# Reshaping a nanobody against a TriTu family immunity protein

The target was a TriTu family immunity protein from Lysinibacillus, or possibly one domain of it.

Target sequence: MQESENILKDFEEWFVTVGKSSLKSPSAFDIEHILRPNGNHYYCLKIDFESNNSIARLTLWGEKSVYLEAIDLKNDKNFINENYFFSDLKELINKVLQFIKQLNDKDKMRKQSSLK

Its binding site lay across several strands and the adjoining loops, and the binder was a nanobody of 125 residues.

Starting nanobody: EVQLLESGGGLVQPGGSLRLSCAASGRTFSIKLMGWFRQAPGKGREFVATIRSRGDHTYYGDSVKGRFTISRDNSKNTAYLQMNSLRAEDTAVYYCAAGVDPLRSVADEDGYDYWGQGTQVTVSS

Backbone model:
């Protein structure tokens, strides 16, 4: 069954075409596909995010679970550490947008009211 | 595939100073964390200090904060640990460590993928 692979591909397509625009500058991300030990197809999508004040990771599995984590670079403490299951792509996207908002909020300590 | 080479250990009197160096070679572009742990006889490894490649953020164990300074030379893939005001309880084997996963806690030795052989620091009158 290719349903699990489809959620990974569908989410990645959304992220690279739409979702990444929600990240505030200067933020960077890196996408990695994690392959099954014995196979040629990936079962996990990992996106790392780096900004001035935080480092974060989204890990997405085809079995419709996602792990969201973020570390405050000033004190090396997690401020996001969440695991959950989701039912469909729309639910996942909503959670990821909420996650991105939390990352953006962490980075605006210097200029919360300023334009870029 | 990273190799770490420590140097700078030795014998020093209480109140003295030493500077440790850790040069990394190999796939150094993958290194996100570089720092030191130490192990005194009969004890577990203790976090000393780490510097991130991202923004040169630095972190210190409580027992060394204010006395030790970690830094790095980006061009040489080398980290330095300046140890001032040394005390007898600083006597230990100091291990350089490097990690590729920036999301692991800097104080947790499990977050480091590569380790040096260790260099002895002895603080004795």
């Amino acid at each position: 069954m290719q349903e699990s692979e489809n959620i990974l591909k569908d989410f990645e397509e959304w992220f690279v075409t739409v979702g990444k625009s929600s990240l505030k500058s200067p933020s960077a991300f890196d996408i990695e596909h994690i392959l099954r030990p014995n196979g040629n197809h990936y079962y996990c999508l990992k996106i790392d995010f780096e900004s001035n004040n935080s480092i974060a990771r989204l890990t997405l599995w085809g079995e419709k679970s996602v792990y969201l984590e973020a570390i405050d670079l000033k004190n090396d403490k997690n401020f996001i550490n969440e695991n959950y299951f989701f039912s469909d792509l729309k639910e996942l996207i909503n959670k990821v947008l909420q996650f991105i908002k939390q990352l953006n909020d962490k980075d605006k300590m210097r200029k919360q009211s300023s334009l870029k | 595939e990273v190799q770490l080479l420590e140097s700078g250990g030795g014998l020093v009197q209480p109140g003295g100073s030493l500077r440790l160096s850790c040069a990394a070679s190999g796939r150094t572009f993958s290194i996100k964390l570089m720092g030191w742990f130490r192990q005194a006889p009969g004890k577990g490894r203790e976090f000393v200090a780490t510097i991130r490649s991202r923004g040169d953020h630095t972190y210190y164990g409580d027992s060394v904060k204010g006395r030790f300074t970690i830094s790095r030379d980006n061009s040489k893939n080398t980290a330095y640990l300046q140890m001032n005001s040394l005390r007898a309880e600083d006597t230990a084997v100091y291990y350089c460590a490097a990690g590729v996963d920036p999301l692991r806690s800097v104080a947790d030795e499990d977050g480091y993928d590569y380790w040096g052989q260790g260099t002895q620091v002895t603080v004795s009158s």

Residues are numbered sequentially along each chain, not by an antibody scheme. All structures and outcomes described here were computed, and none was measured.

At the site, the target's nonpolar Ile55, Ala56, Ile71 and Leu73 lay among the charged Glu50, Arg57, Glu69 and Asp76. The nanobody met them with its second and third binding loops, CDR2 and CDR3.

## CDR3 and the target's strands

Relative to the starting design, D101T was predicted to weaken the interaction. Asp101 in CDR3 had formed a salt bridge with target Arg57, whereas the neutral threonine made no lasting contact. Binder Ser105 gained a hydrogen bond to target Asp76, apparently too little to replace the charge pair.

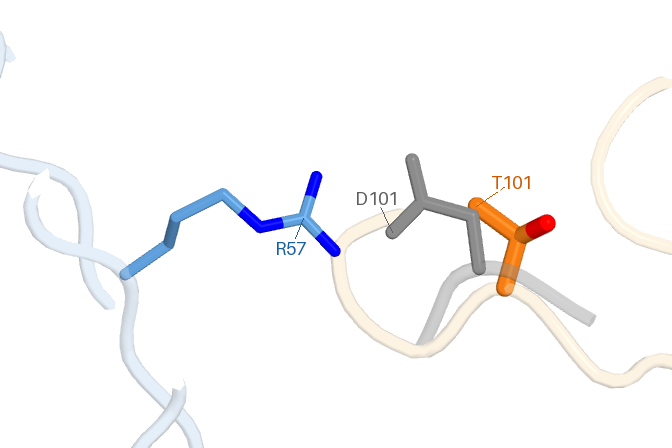
D101T beside target Arg57, with the old side chain in gray, the new one in orange and the target's residues in blue. The close-ups each come from a single predicted structure, whose polar contacts are dashed; a bond that most other predictions lack is treated as absent in the text.

When L103M was introduced into the starting design, predicted binding improved, and this mutant became the best design so far. Both side chains at this CDR3 position rested against target Ile55, Ala56, Arg57, Glu69 and Ile71, so the contacts alone did not explain the gain. The longer, more flexible methionine may have fitted that surface more closely.

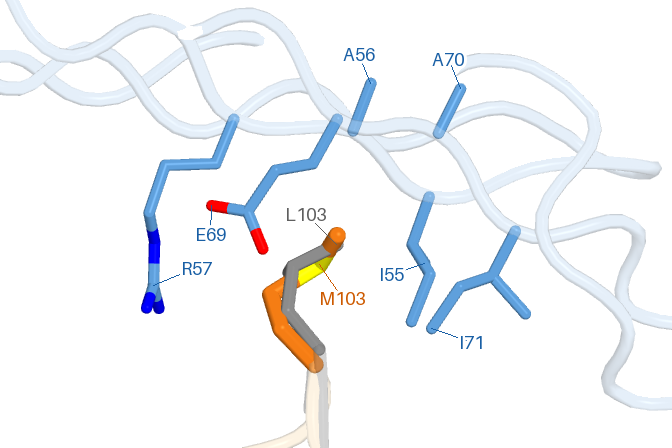
L103M with target Ile55, Ala56, Arg57, Glu69 and Ile71.

## CDR2 and CDR3 around target Ile55 and Leu73

H57R was evaluated next, and the prediction was unfavorable. In CDR2, arginine kept histidine's hydrogen bond to the backbone of target Asn52 and its contact with Leu73, and added a hydrogen bond to target Asn53. These contacts did not account for the loss, although a positive charge near target Lys74 may have been costly.

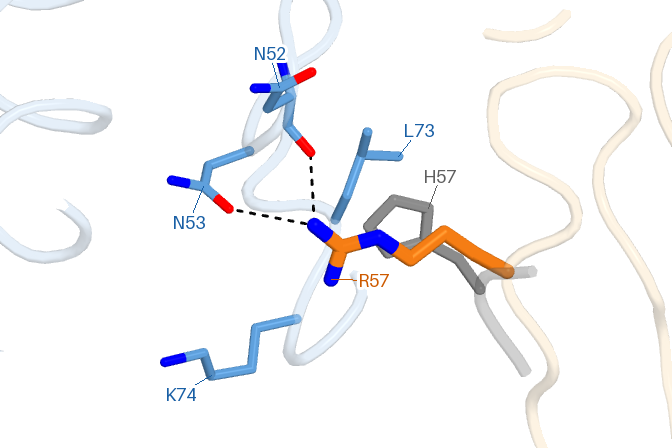
H57R with target Asn52, Asn53, Leu73 and Lys74.

For the mutant P102M+M103V, computed affinity fell far below that of the best design so far. Binder Pro102 had only grazed target Ile55, Arg57 and Ile71, while Met103 had covered the strands broadly. The mutant could not be placed reliably on the target. Losing proline's rigidity, shortening residue 103, or both could have been responsible.

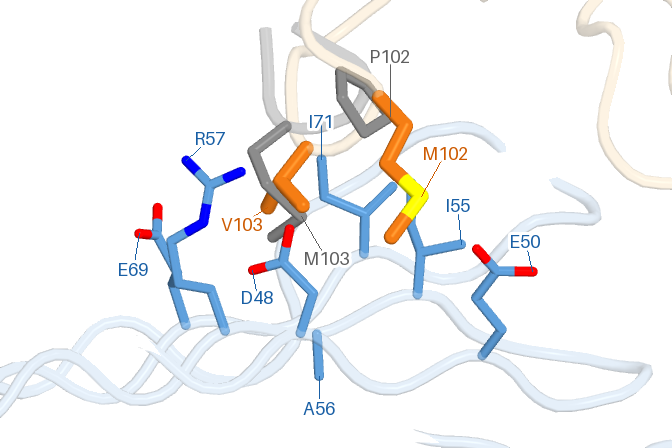
P102M+M103V with target Ile55, Arg57, Glu69 and Ile71.

The pair Y59W+M103L made the modelled hold much looser. Tyr59 in CDR2 had hydrogen-bonded to the backbone of target Leu73 and lain against Leu73, Asn75 and Asp76, but the mutant gave no dependable binding geometry. Since leucine at 103 had been tolerated at the start, suspicion fell mainly on tryptophan, which is bulkier than tyrosine and lacks its hydroxyl.

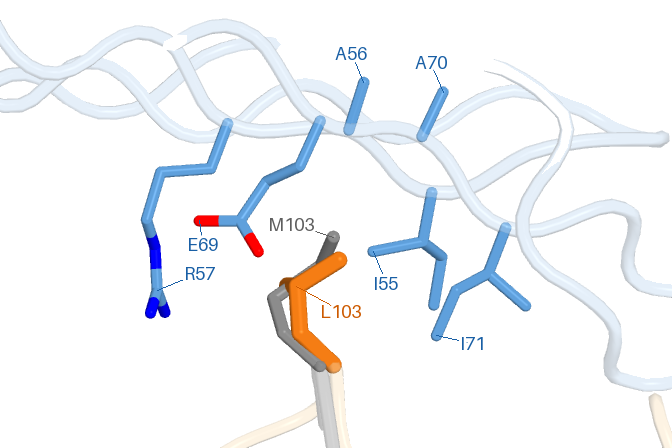
The M103L swap with target Ile55, Ala56, Arg57, Glu69 and Ile71.

Relative to the best design so far, F29S+R54V strengthened the predicted interaction, and both swaps were carried forward. Residue 29, in CDR1, had no persistent target contact before or after. In CDR2, valine gave up arginine's salt bridge to target Glu50 but still touched that residue, and it also reached Ile55 and Leu73. Binder Met103 now met target Ala70, and binder Ser105 hydrogen-bonded to target Asp76. Better nonpolar packing was a plausible cause, though neither swap was tested alone.

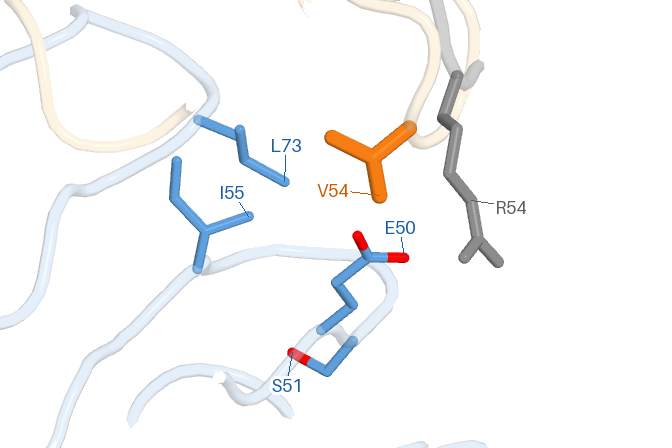
The R54V swap with target Glu50, Ser51, Ile55 and Leu73.

When V54T+H57E was introduced, predicted binding weakened. Threonine hydrogen-bonded to target Glu50 and stayed against Ile55, but lost valine's contact with Leu73. Binder His57 had also leaned on Leu73, whereas glutamate merely brushed it and target Lys74. Together, the more polar residues seemed to cover this leucine less well.

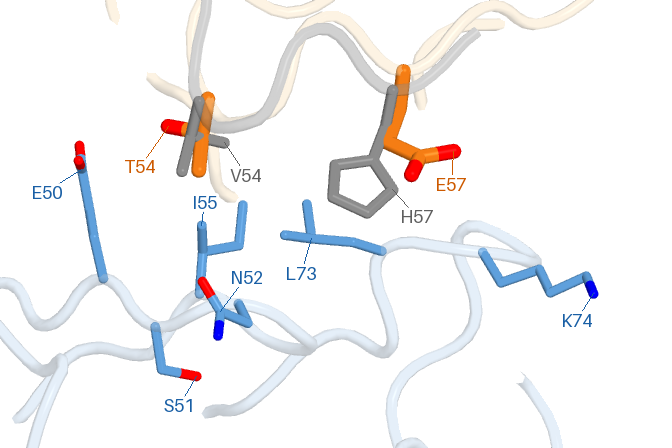
V54T+H57E with target Glu50, Ile55, Leu73 and Lys74.

## Around target Asp76

The CDR3 swap V106I was predicted to be about neutral, so valine stayed. Isoleucine still touched target Asp76 but lacked the hydrogen bond that valine's backbone had made to it. Three other contacts disappeared, those of binder Val54, Met103 and Ser105 with target Ile55, Ala70 and Asp76, respectively. Evidently, not every modelled contact was essential.

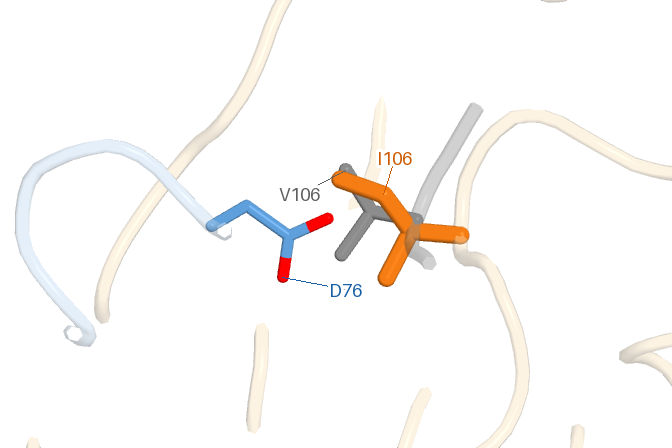
V106I beside target Asp76.

In the mutant Y59R+P102I, expected affinity dropped sharply. Isoleucine settled against target Asp48 and Ile55, which proline had only skimmed. Arginine, however, lost tyrosine's hydrogen bond and packing with target Leu73 and scarcely reached Asp76. Binder Ser105 and Val106 lost their hydrogen bonds to Asp76, and Val54 left target Ile55. Any gain at 102 appeared to be outweighed.

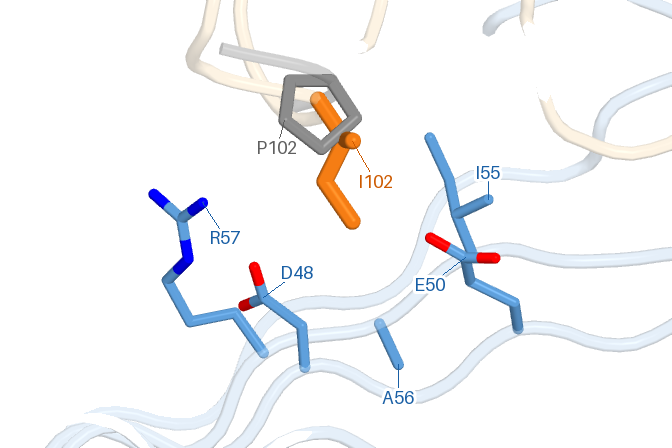
The P102I swap with target Asp48, Ile55 and Arg57.

V106R greatly loosened the predicted hold. Arginine formed a salt bridge with target Asp76, but the hydrogen bonds to Asp76 from the backbone at 106 and from binder Ser105 vanished, as did Met103's contact with target Ala70. V106I had lost these too without penalty, so the cause more likely lay in accommodating a long, charged side chain.

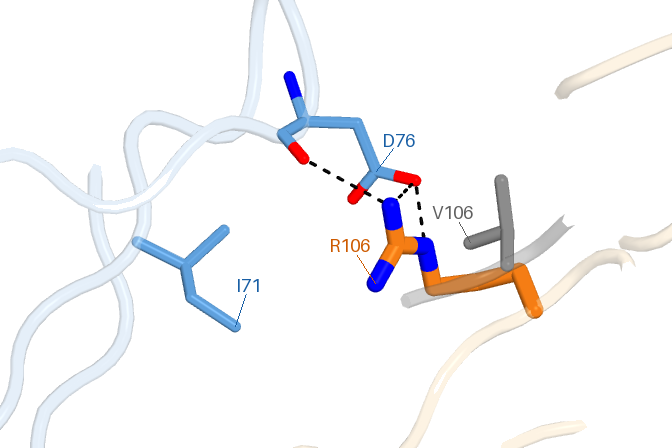
V106R with target Ile71 and Asp76.

Compared with the best design so far, Y59I+D101N made the computed interaction far weaker. Isoleucine kept none of tyrosine's contacts with target Leu73 and Asp76, and asparagine reduced the salt bridge with target Arg57 to a glancing touch. Binder Arg52 gained contact with target Ile55, but binder Ser105 and Val106 let go of Asp76. Two likely anchors had been removed together, so their shares could not be separated.

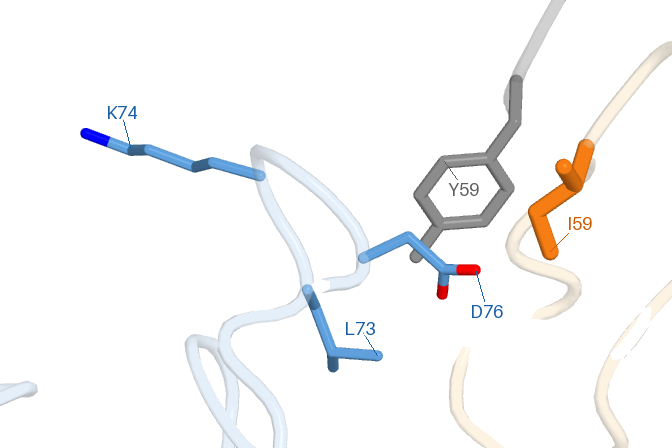
The Y59I swap with target Leu73, Lys74 and Asp76.

## Across the target's loops and strands

When H57Y+S105L was introduced, predicted binding improved, and the mutant became the best design so far. Tyrosine kept histidine's contact with target Leu73, extended to Lys74 and hydrogen-bonded to the backbone of Asn52. In CDR3, leucine traded serine's hydrogen bond to target Asp76 for packing against Ile71, Asp76 and Lys77. Both larger side chains probably buried more surface, and either could have supplied the gain.

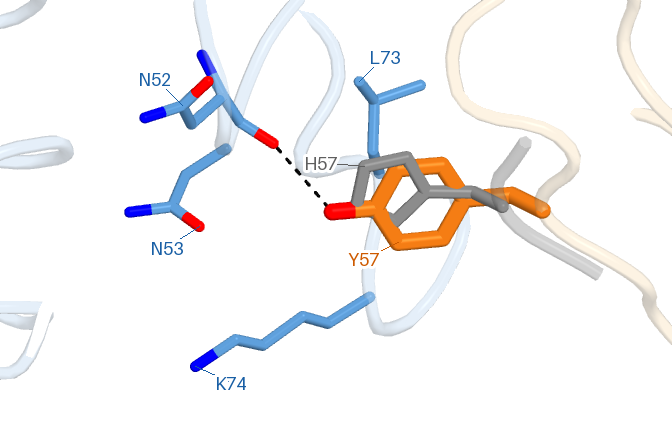
The H57Y swap with target Asn52, Asn53, Leu73 and Lys74.

Y57E+M103D was evaluated, and the prediction was strongly unfavorable. Binder Tyr57 had engaged the target's loops and Met103 its strands, but no trustworthy complex emerged with acids in their place. Burying aspartate against target Ile55 and Ile71, near the like-charged Glu69, would be costly, and losing the tyrosine ring may have added to the harm.

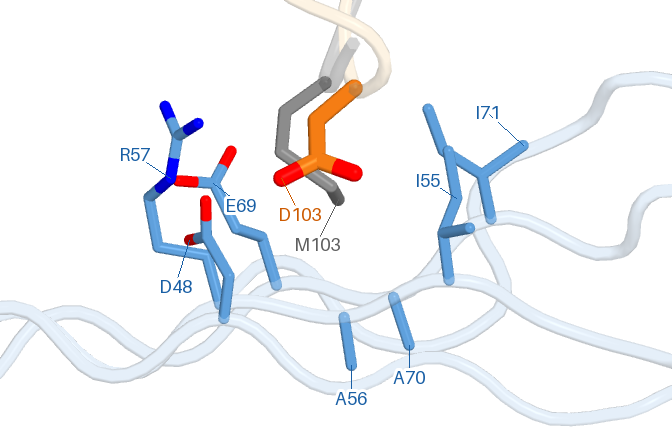
The M103D swap, laid onto the earlier design's pose, with target Ile55, Arg57, Glu69 and Ile71.

For Y59H+V106I, modelled affinity decreased greatly. Both new residues touched target Asp76, but histidine lost tyrosine's hydrogen bond and packing with Leu73, and residue 106 lost its backbone hydrogen bond. Binder Leu105 left target Ile71 and Asp76, while binder Lys32 gained a salt bridge to target Glu50. V106I had been neutral in an earlier design, making histidine the likelier cause.

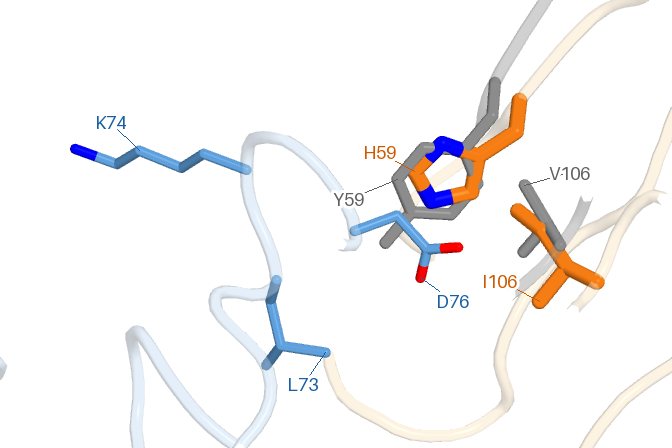
Y59H+V106I with target Leu73, Lys74 and Asp76.

The single swap Y59K left the predicted hold far looser. Where tyrosine had spanned target Leu73 and Asp76, the lysine mutant had no well-defined position on the target at all. This isolated the importance of residue 59 and suggested that a flexible, charged chain could not replace a ring presenting a hydroxyl to the target's backbone.

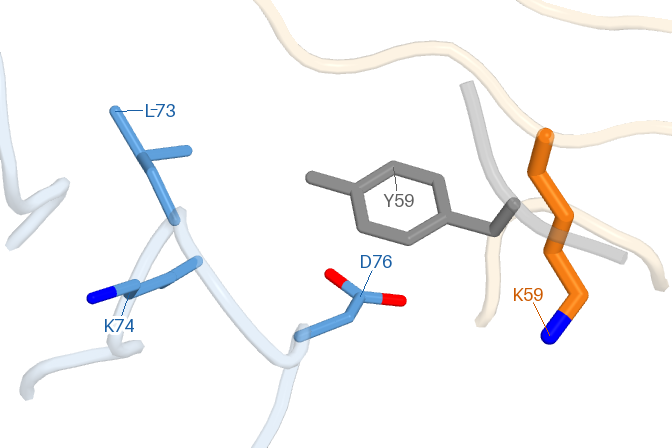
Y59K with target Leu73, Lys74 and Asp76.

Relative to the best design so far, M103L+L105S, which restored two starting residues, weakened the predicted interaction. Leucine lacked methionine's contacts with target Ile55 and Ala70, and binder Val54 also slipped off Ile55. Serine regained its hydrogen bond to target Asp76 but gave up the packing against Ile71, Asp76 and Lys77. Broad packing appeared to be worth more than that bond.

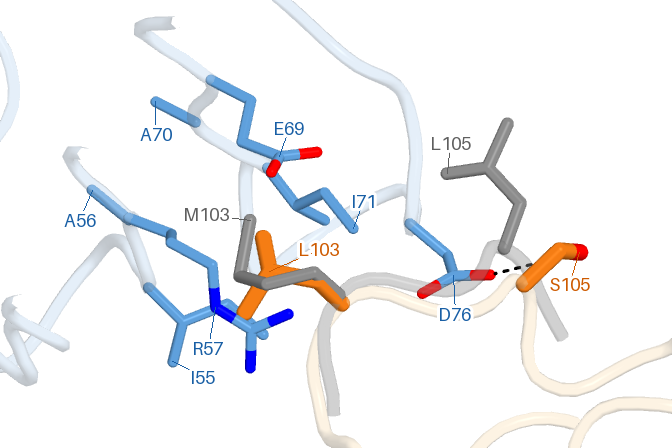
M103L+L105S with target Ile55, Ala70, Ile71 and Asp76.

## The whole interface

The best design overall carried F29S+R54V+H57Y+L103M+S105L. It was predicted to bind far better than the starting nanobody, with a confidently modelled interface.

Final nanobody: EVQLLESGGGLVQPGGSLRLSCAASGRTSSIKLMGWFRQAPGKGREFVATIRSVGDYTYYGDSVKGRFTISRDNSKNTAYLQMNSLRAEDTAVYYCAAGVDPMRLVADEDGYDYWGQGTQVTVSS

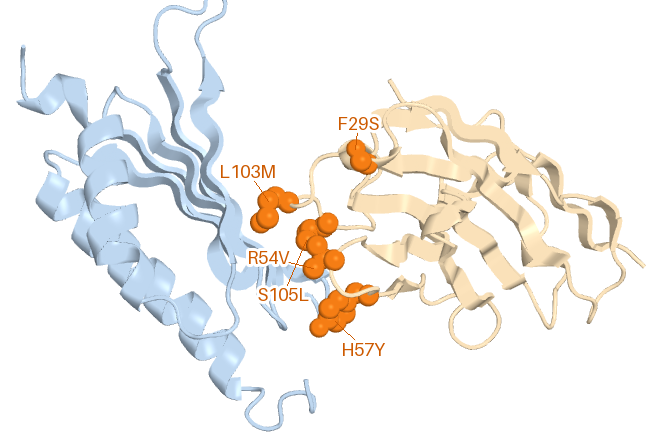
The final complex, with the target in pale blue, the binder in pale orange and the side chains that differ from the start as orange spheres.

The predictions favored a binder with a few polar anchors. Tyr59 bonded to the backbone of target Leu73, and every mutant lacking it fared far worse. Asp101 paired with target Arg57, while binder Arg52, which was never varied, paired with target Asp76.

Around these anchors, the predictions favored nonpolar coverage, with methionine at 103 across the strands and valine or isoleucine at 106. Valine at 54, tyrosine at 57 and leucine at 105 extended that coverage, although each arrived with a second swap. The predictions disfavored arginine at 57 or 106, loss of the acid at 101, and combinations that put an acid at 57 or a short side chain at 103. On this target, they gave no support to sacrificing packing for one more hydrogen bond or salt bridge.